User: The target is holo-[acyl-carrier-protein] synthase from unclassified Gammaproteobacteria.

Target sequence: MIYGVGTDICKLSRIESMKSLDAFAEKILSDNEKKIFSSKDETQKIKFLGLQFAAKEAFVKALGTGFKKPMMPNQISVLRNDEGKPIIEFDESIKSFINDLGIKSSHVSLSDDGGYAVAFVILEA

Starting minibinder: MSAAEREAATYLYRALRRQREVLREEGPDAAEDYVKGEQFELIAMIDDDMDDLQELFAEMYDVAFGRLPNSELPGVVERAREVLQ

Predicted structure:
Amino acid sequence: MIYGVGTDICKLSRIESMKSLDAFAEKILSDNEKKIFSSKDETQKIKFLGLQFAAKEAFVKALGTGFKKPMMPNQISVLRNDEGKPIIEFDESIKSFINDLGIKSSHVSLSDDGGYAVAFVILEA
Amino acid sequence: MSAAEREAATYLYRALRRQREVLREEGPDAAEDYVKGEQFELIAMIDDDMDDLQELFAEMYDVAFGRLPNSELPGVVERAREVLQ
Repeated sequence: MIYGVGTDICKLSRIESMKSLDAFAEKILSDNEKKIFSSKDETQKIKFLGLQFAAKEAFVKALGTGFKKPMMPNQISVLRNDEGKPIIEFDESIKSFINDLGIKSSHVSLSDDGGYAVAFVILEA
Repeated sequence: MSAAEREAATYLYRALRRQREVLREEGPDAAEDYVKGEQFELIAMIDDDMDDLQELFAEMYDVAFGRLPNSELPGVVERAREVLQ
């Protein structure tokens, strides 16, 4: 059964123009995502941040709560499985919170084009 | 309050006032778009231990995305002003 659906569109120029981009990345990325981020060049970093942020925004829209404790962006990882498919993983600190809501699975799809990053999330109970 | 917290509080207060202005003059869709633009610097500036600012930022978001009524926004703006004092 669908618990919720969320989508988000992130205008990459808004990230590109930030004064505090490194602090933003530090706040929104999990440790595993920071490893991926550190290997990217400047242009790839902007796109990565946009995709990851859009995915996390889409996730909390699907959840219906927004970002607030205990749900913070860096406690969610958007990674790739062995086949290259985007997947969502949760830090141990929020797994019980997610489970208590009755959420059994999550799905994410990502796309970027024309200076925009788009994410779509489905949560199943 | 630290200098970093004061800078973040100042930025948040100004952003909340602008959100209220955009909401009144251009409507809720425009106010949401405004908040989506401001969220990046606010996320960067507001540390996890800045409890008052984290709560105000969450309410800013909840009004913008319809989880709180638009009528709540003036009170959020006033509480942000009070934090600076």

All complexes here are computer models, so structures and binding outcomes are predicted rather than measured.

Does changing the binder's Phe40 to Asn compromise binding?

Advisor: Yes, predicted binding is weaker. Phe40, on the binder's second helix, nestles against the target's Cys10, Arg14, Ile15, Met18, Phe24 and Phe53. Asn retains only Met18 and Phe24, and is probably too small and polar for this largely hydrophobic patch.

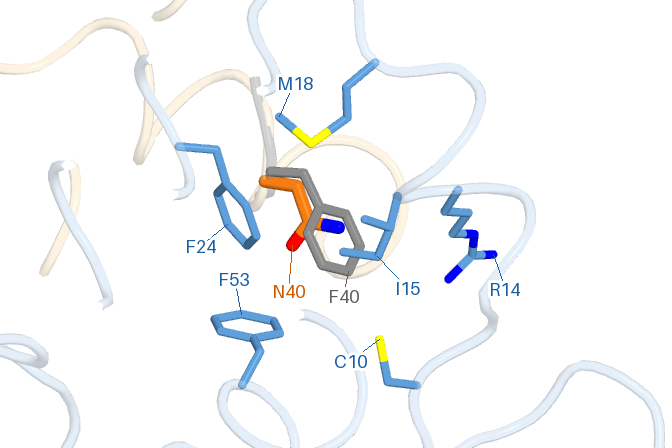
Phe40 to Asn near the target's Ile15, Met18, Phe24 and Phe53, with the old side chain gray, the new one orange and target residues blue. In every panel, a dashed line is a polar contact in that particular model; the description keeps to bonds found in a majority of the models.

User: Classify Ile43 to Val for affinity: enhancing, neutral or detrimental?

Advisor: Detrimental, in the prediction. Ile43, a helical turn further along, rests against the target's Phe24 and Phe53. The shorter Val misses Phe53, suggesting that reach matters here.

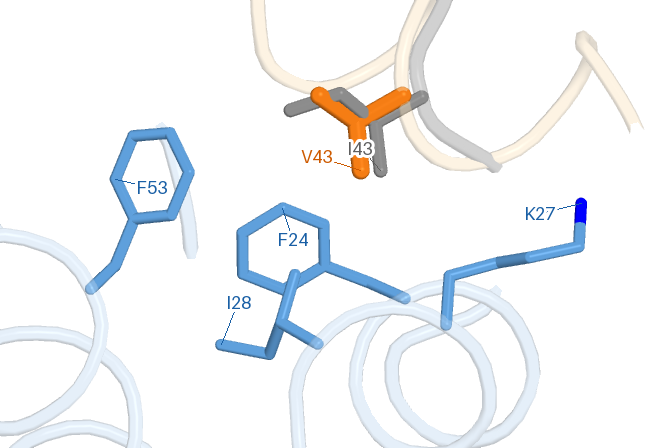
Ile43 to Val beside the target's Phe24 and Phe53.

User: Before I order Glu41 to Ser, does it hurt binding?

Advisor: Yes, modeled binding suffers. Glu41 hydrogen-bonds to Ser20 and the Lys19 backbone in a target loop, while Ser makes no lasting contact. The binder's Asp33 also loses its salt bridge to target Arg14, and binder Ala44 slips off target Ala23 and Phe24, so the cost may be spread out.

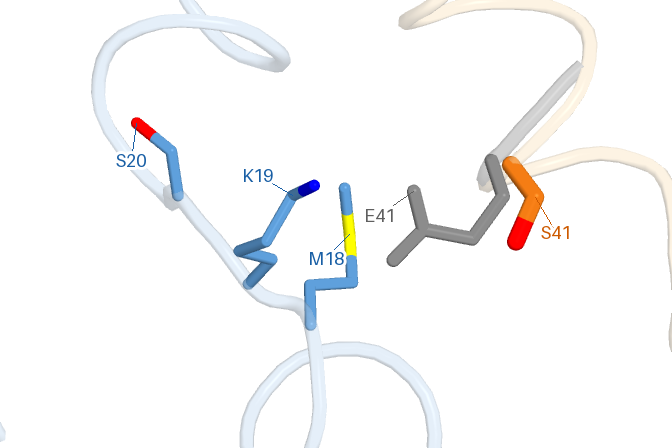
Glu41 to Ser beside the target's Lys19 and Ser20.

User: True or false: combining Phe40 to Tyr, Ala58 to Met and Phe65 to Trp favors binding.

Advisor: False; predicted binding is about the same. Tyr40 keeps the partners Phe had. On the third helix, Met58 trades target Lys68 for Phe67, and Trp65 still leans on target Lys61. Individual effects could cancel, and none of these substitutions is kept.

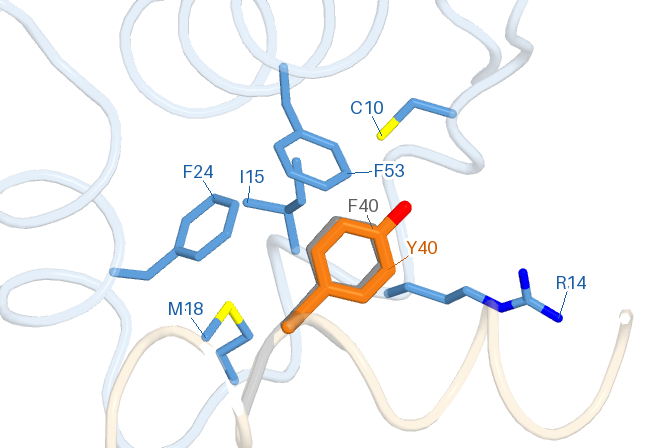
Phe40 to Tyr among the target's Ile15, Met18, Phe24 and Phe53.

User: Do Lys36 to Gly, Ala44 to Leu and Asp48 to Glu together compromise binding?

Advisor: Yes, the model has it weakening. Gly36 gives up a salt bridge to target Asp8. Leu44 gains target Met18 but drops a backbone hydrogen bond to Lys27, and Glu48 loses one to target Lys69. The binder's Asp33 and Glu41 lose their bonds too, and a new backbone bond from binder Ile46 to target Lys27 apparently cannot compensate. No single substitution can be blamed.

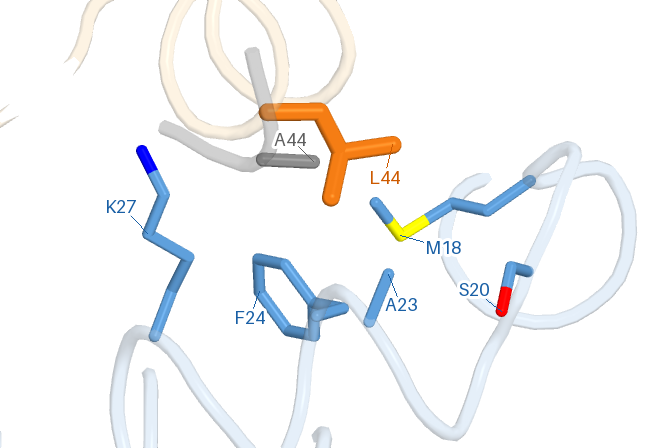
Ala44 to Leu near the target's Met18, Ala23 and Phe24.

User: How would you classify Phe40 to Arg?

Advisor: Strongly detrimental to predicted affinity. Arg loses the target's Cys10 and Ile15 and brings positive charge next to its Arg14, whose salt bridge with binder Asp33 disappears. Repulsion probably compounds the poorer packing.

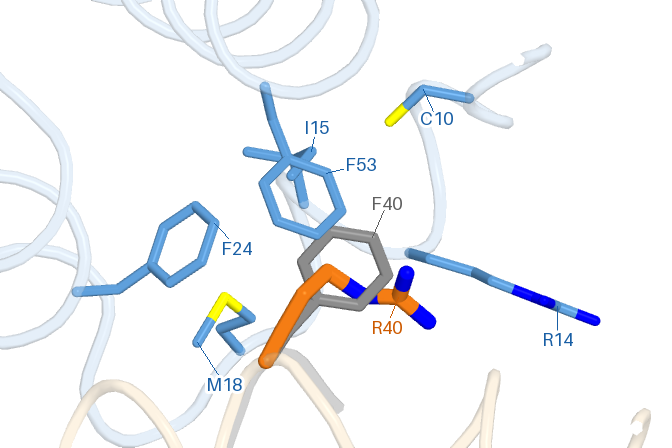
Phe40 to Arg near the target's Arg14, Met18 and Phe24.

User: Before Tyr61 to His goes on the order sheet, does it hurt?

Advisor: No, it is predicted to help, making this the best design so far. On the third helix, His keeps Tyr's hydrogen bond to target Glu57 without pressing against it. An unfavorable approach between binder Lys36 and target Lys61 also disappears. A smaller side chain may fit more easily here.

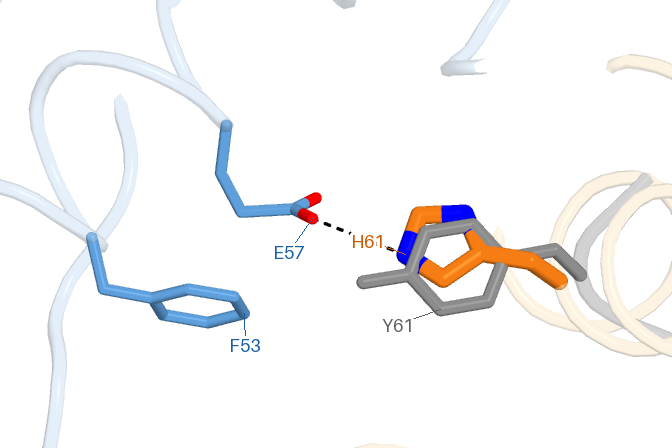
Tyr61 to His beside the target's Glu57.

User: True or false: adding Gln54 to Leu favors binding.

Advisor: False; computed binding hardly changes, so Gln stays. Gln54 only grazes the target's Met72, and Leu merely brushes Lys69 and Met72. Binder Glu41 loses its hydrogen bonds to target Ser20 without evident cost.

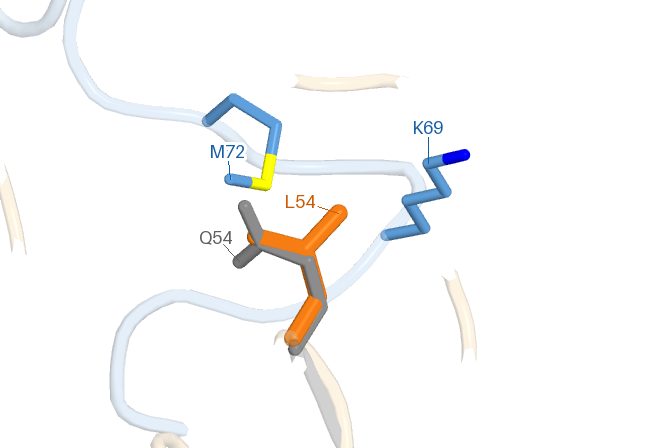
Gln54 to Leu near the target's Lys69 and Met72.

User: Does combining Ile43 to Asp, Asp48 to Ser and Arg67 to Ala compromise the best design so far?

Advisor: Yes, severely, by prediction. The model finds no reliable placement for the binder, so new contacts cannot be read. The original residues met the target's Phe24 and Phe53, Lys69, and Thr65, respectively. Burying Asp against aromatic rings is a plausible problem, but its effect is not isolated.

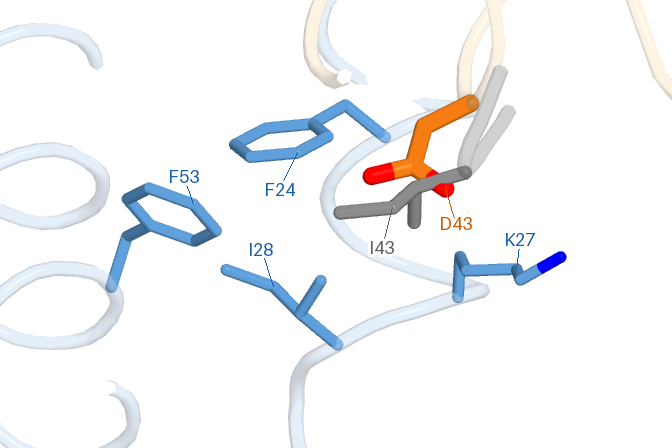
Ile43 to Asp with the target's Phe24 and Phe53.

User: Is His61 to Glu enhancing, neutral or detrimental?

Advisor: Enhancing, as modeled, and it becomes the best design so far. The local contacts do not explain this, since Glu swaps a hydrogen bond to target Glu57 for like-charge proximity. The benefit may lie elsewhere: binder Gln39 now hydrogen-bonds to that Glu57, and binder Lys36 pairs with target Asp8, though it again approaches target Lys61.

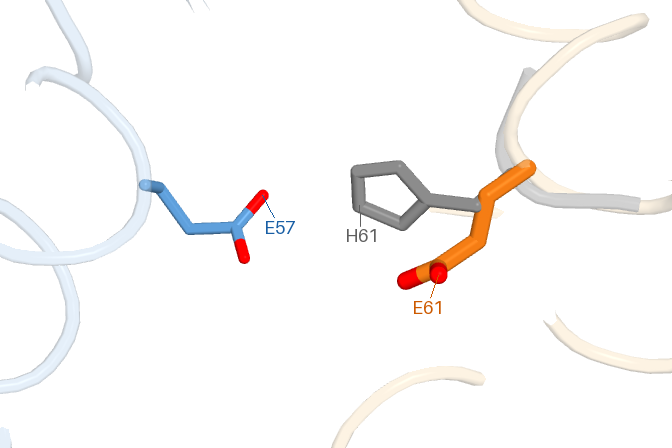
His61 to Glu beside the target's Glu57.

User: If I order Ile43 to Tyr, Asp48 to Glu and Gln54 to Leu together, does binding suffer?

Advisor: No, predicted binding improves, and all three enter the best design so far. Tyr43 keeps the target's Phe24 and Phe53, leaves Lys27, and reaches Ile28 and Pro73. Glu48, in a binder loop, retains the backbone bond to target Lys69 and adds a hydrogen bond to Asn74. Leu54 remains peripheral and was neutral alone earlier, so the gain probably involves Tyr43, Glu48 or both.

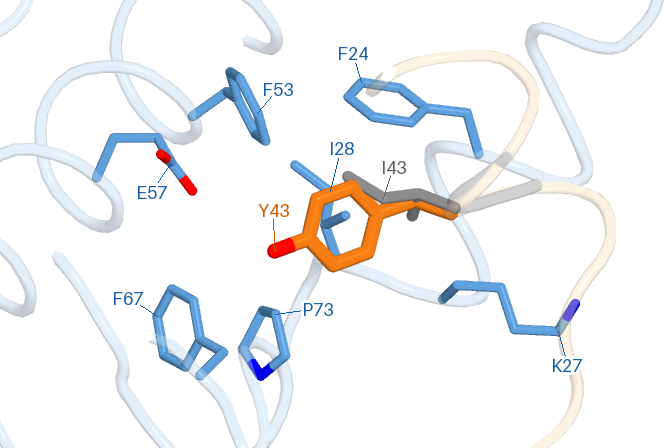
Ile43 to Tyr among the target's Phe24, Ile28, Phe53 and Pro73.

User: True or false: Arg67 to Val favors binding.

Advisor: False; it is expected to weaken binding. Arg67 extends from a binder loop to lie against target Thr65, whereas Val only skims Gly64, probably for lack of length. Binder Asp33 also loses a backbone hydrogen bond with target Arg14.

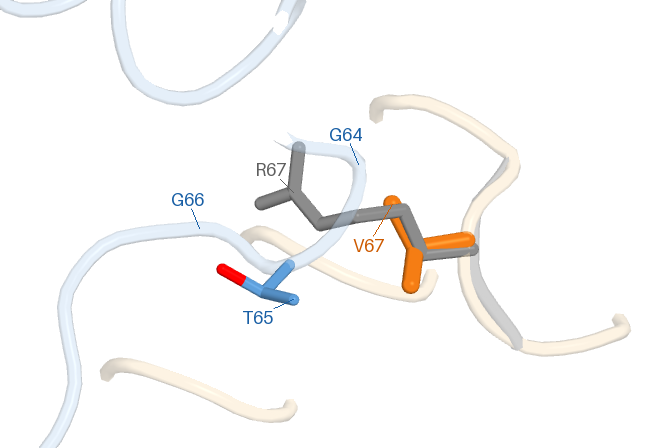
Arg67 to Val near the target's Gly64 and Thr65.

User: Does Tyr43 to Phe compromise binding?

Advisor: No, it roughly matches the best design so far in the prediction. Phe keeps the same target partners and adds Phe67, suggesting that the ring matters more than the hydroxyl. Tyr stays.

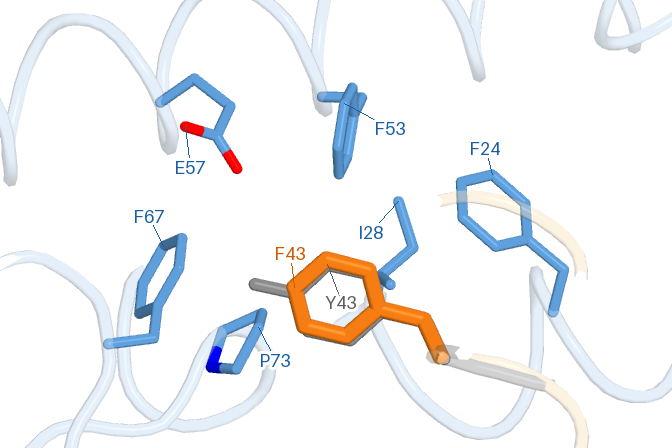
Tyr43 to Phe among the target's Phe24, Ile28, Phe53, Phe67 and Pro73.

User: Which class does Asp47 to Ser fall into?

Advisor: Neutral for computed affinity, so Asp remains. Ser forfeits this loop residue's salt bridge to target Lys27, and binder Asp33 loses its backbone bond with target Arg14. Both appear dispensable here, perhaps because water competes for them.

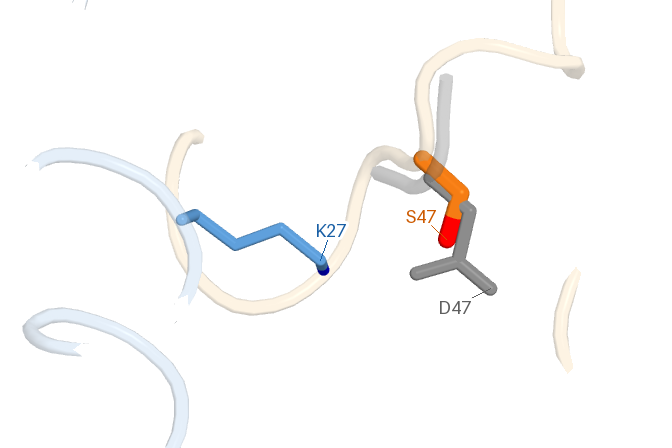
Asp47 to Ser beside the target's Lys27.

User: Before I order Glu41 to Ala, Leu54 to Phe and Phe65 to Val as one mutant, does it hurt?

Advisor: Yes, predicted binding falls sharply. Ala41 loses the hydrogen bonds to target Lys19 and Ser20. Phe54 gains packing against the target's Phe67, Lys68 and Met72, while position 65 stays marginal. The added contact does not rescue the mutant, and the responsible substitution is unclear.

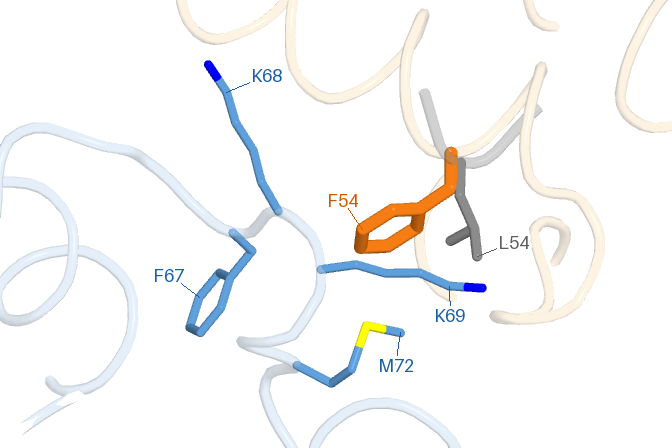
Leu54 to Phe near the target's Phe67, Lys68 and Met72.

User: True or false: Ala44 to His favors binding.

Advisor: False; the model strongly disfavors it. Ala44 tucks against the target's Ala23 and Phe24. His keeps only the backbone bond to target Lys27, and binder Glu41 loses its hold on target Lys19 and Ser20. The larger ring probably cannot fit this close approach.

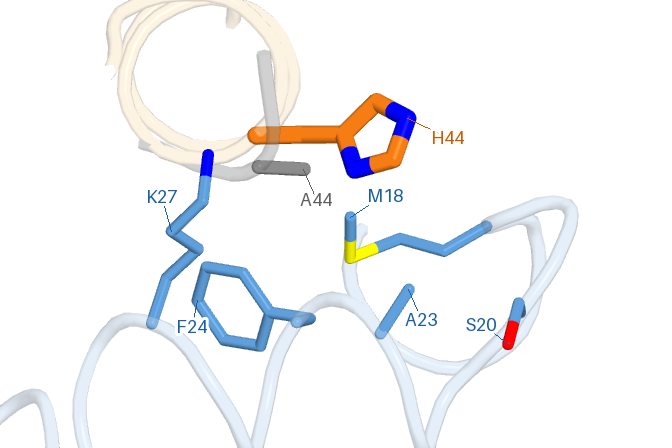
Ala44 to His near the target's Ala23, Phe24 and Lys27.

User: Does Glu41 to Gln compromise binding?

Advisor: No, predicted binding is about equal, and Glu stays. Gln loses the hydrogen bonds to target Lys19 and Ser20 and only grazes Met18. Those bonds therefore seem insufficient to explain the Ser result; side-chain length or helix stability may matter.

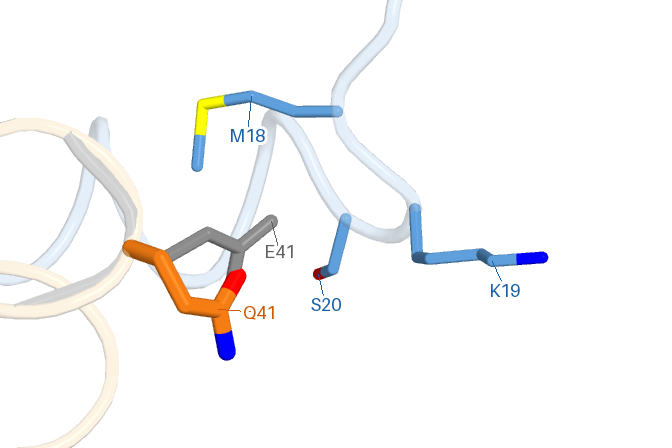
Glu41 to Gln near the target's Met18, Lys19 and Ser20.

User: Which design is best overall, and what does this target want?

Advisor: The best carries Ile43 to Tyr, Asp48 to Glu, Gln54 to Leu and Tyr61 to Glu. Its modeled interface is confident, and its predicted binding is far better than the starting design's.

Final sequence: MSAAEREAATYLYRALRRQREVLREEGPDAAEDYVKGEQFELYAMIDEDMDDLLELFAEMEDVAFGRLPNSELPGVVERAREVLQ

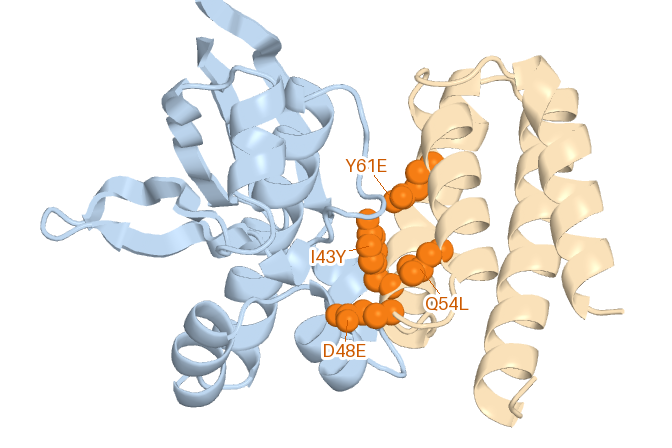
The final complex, with the target pale blue, the binder pale orange and side chains that differ from the start as orange spheres.

The predictions favor aromatic side chains at binder positions 40 and 43, covering the hydrophobic patch around the target's Phe24 and Phe53, with a small Ala44 beside them. Around that core, they favor a long Glu or Gln at binder position 41, Arg67 against target Thr65, and Glu over His or Tyr at binder position 61, for uncertain reasons. Binder Glu48 reaching target Asn74 may help, while binder positions 47 and 54 look more tolerant.

The models argue against small polar or positive residues at binder position 40, shortening 41, 43 or 67, and putting a bulky ring at 44.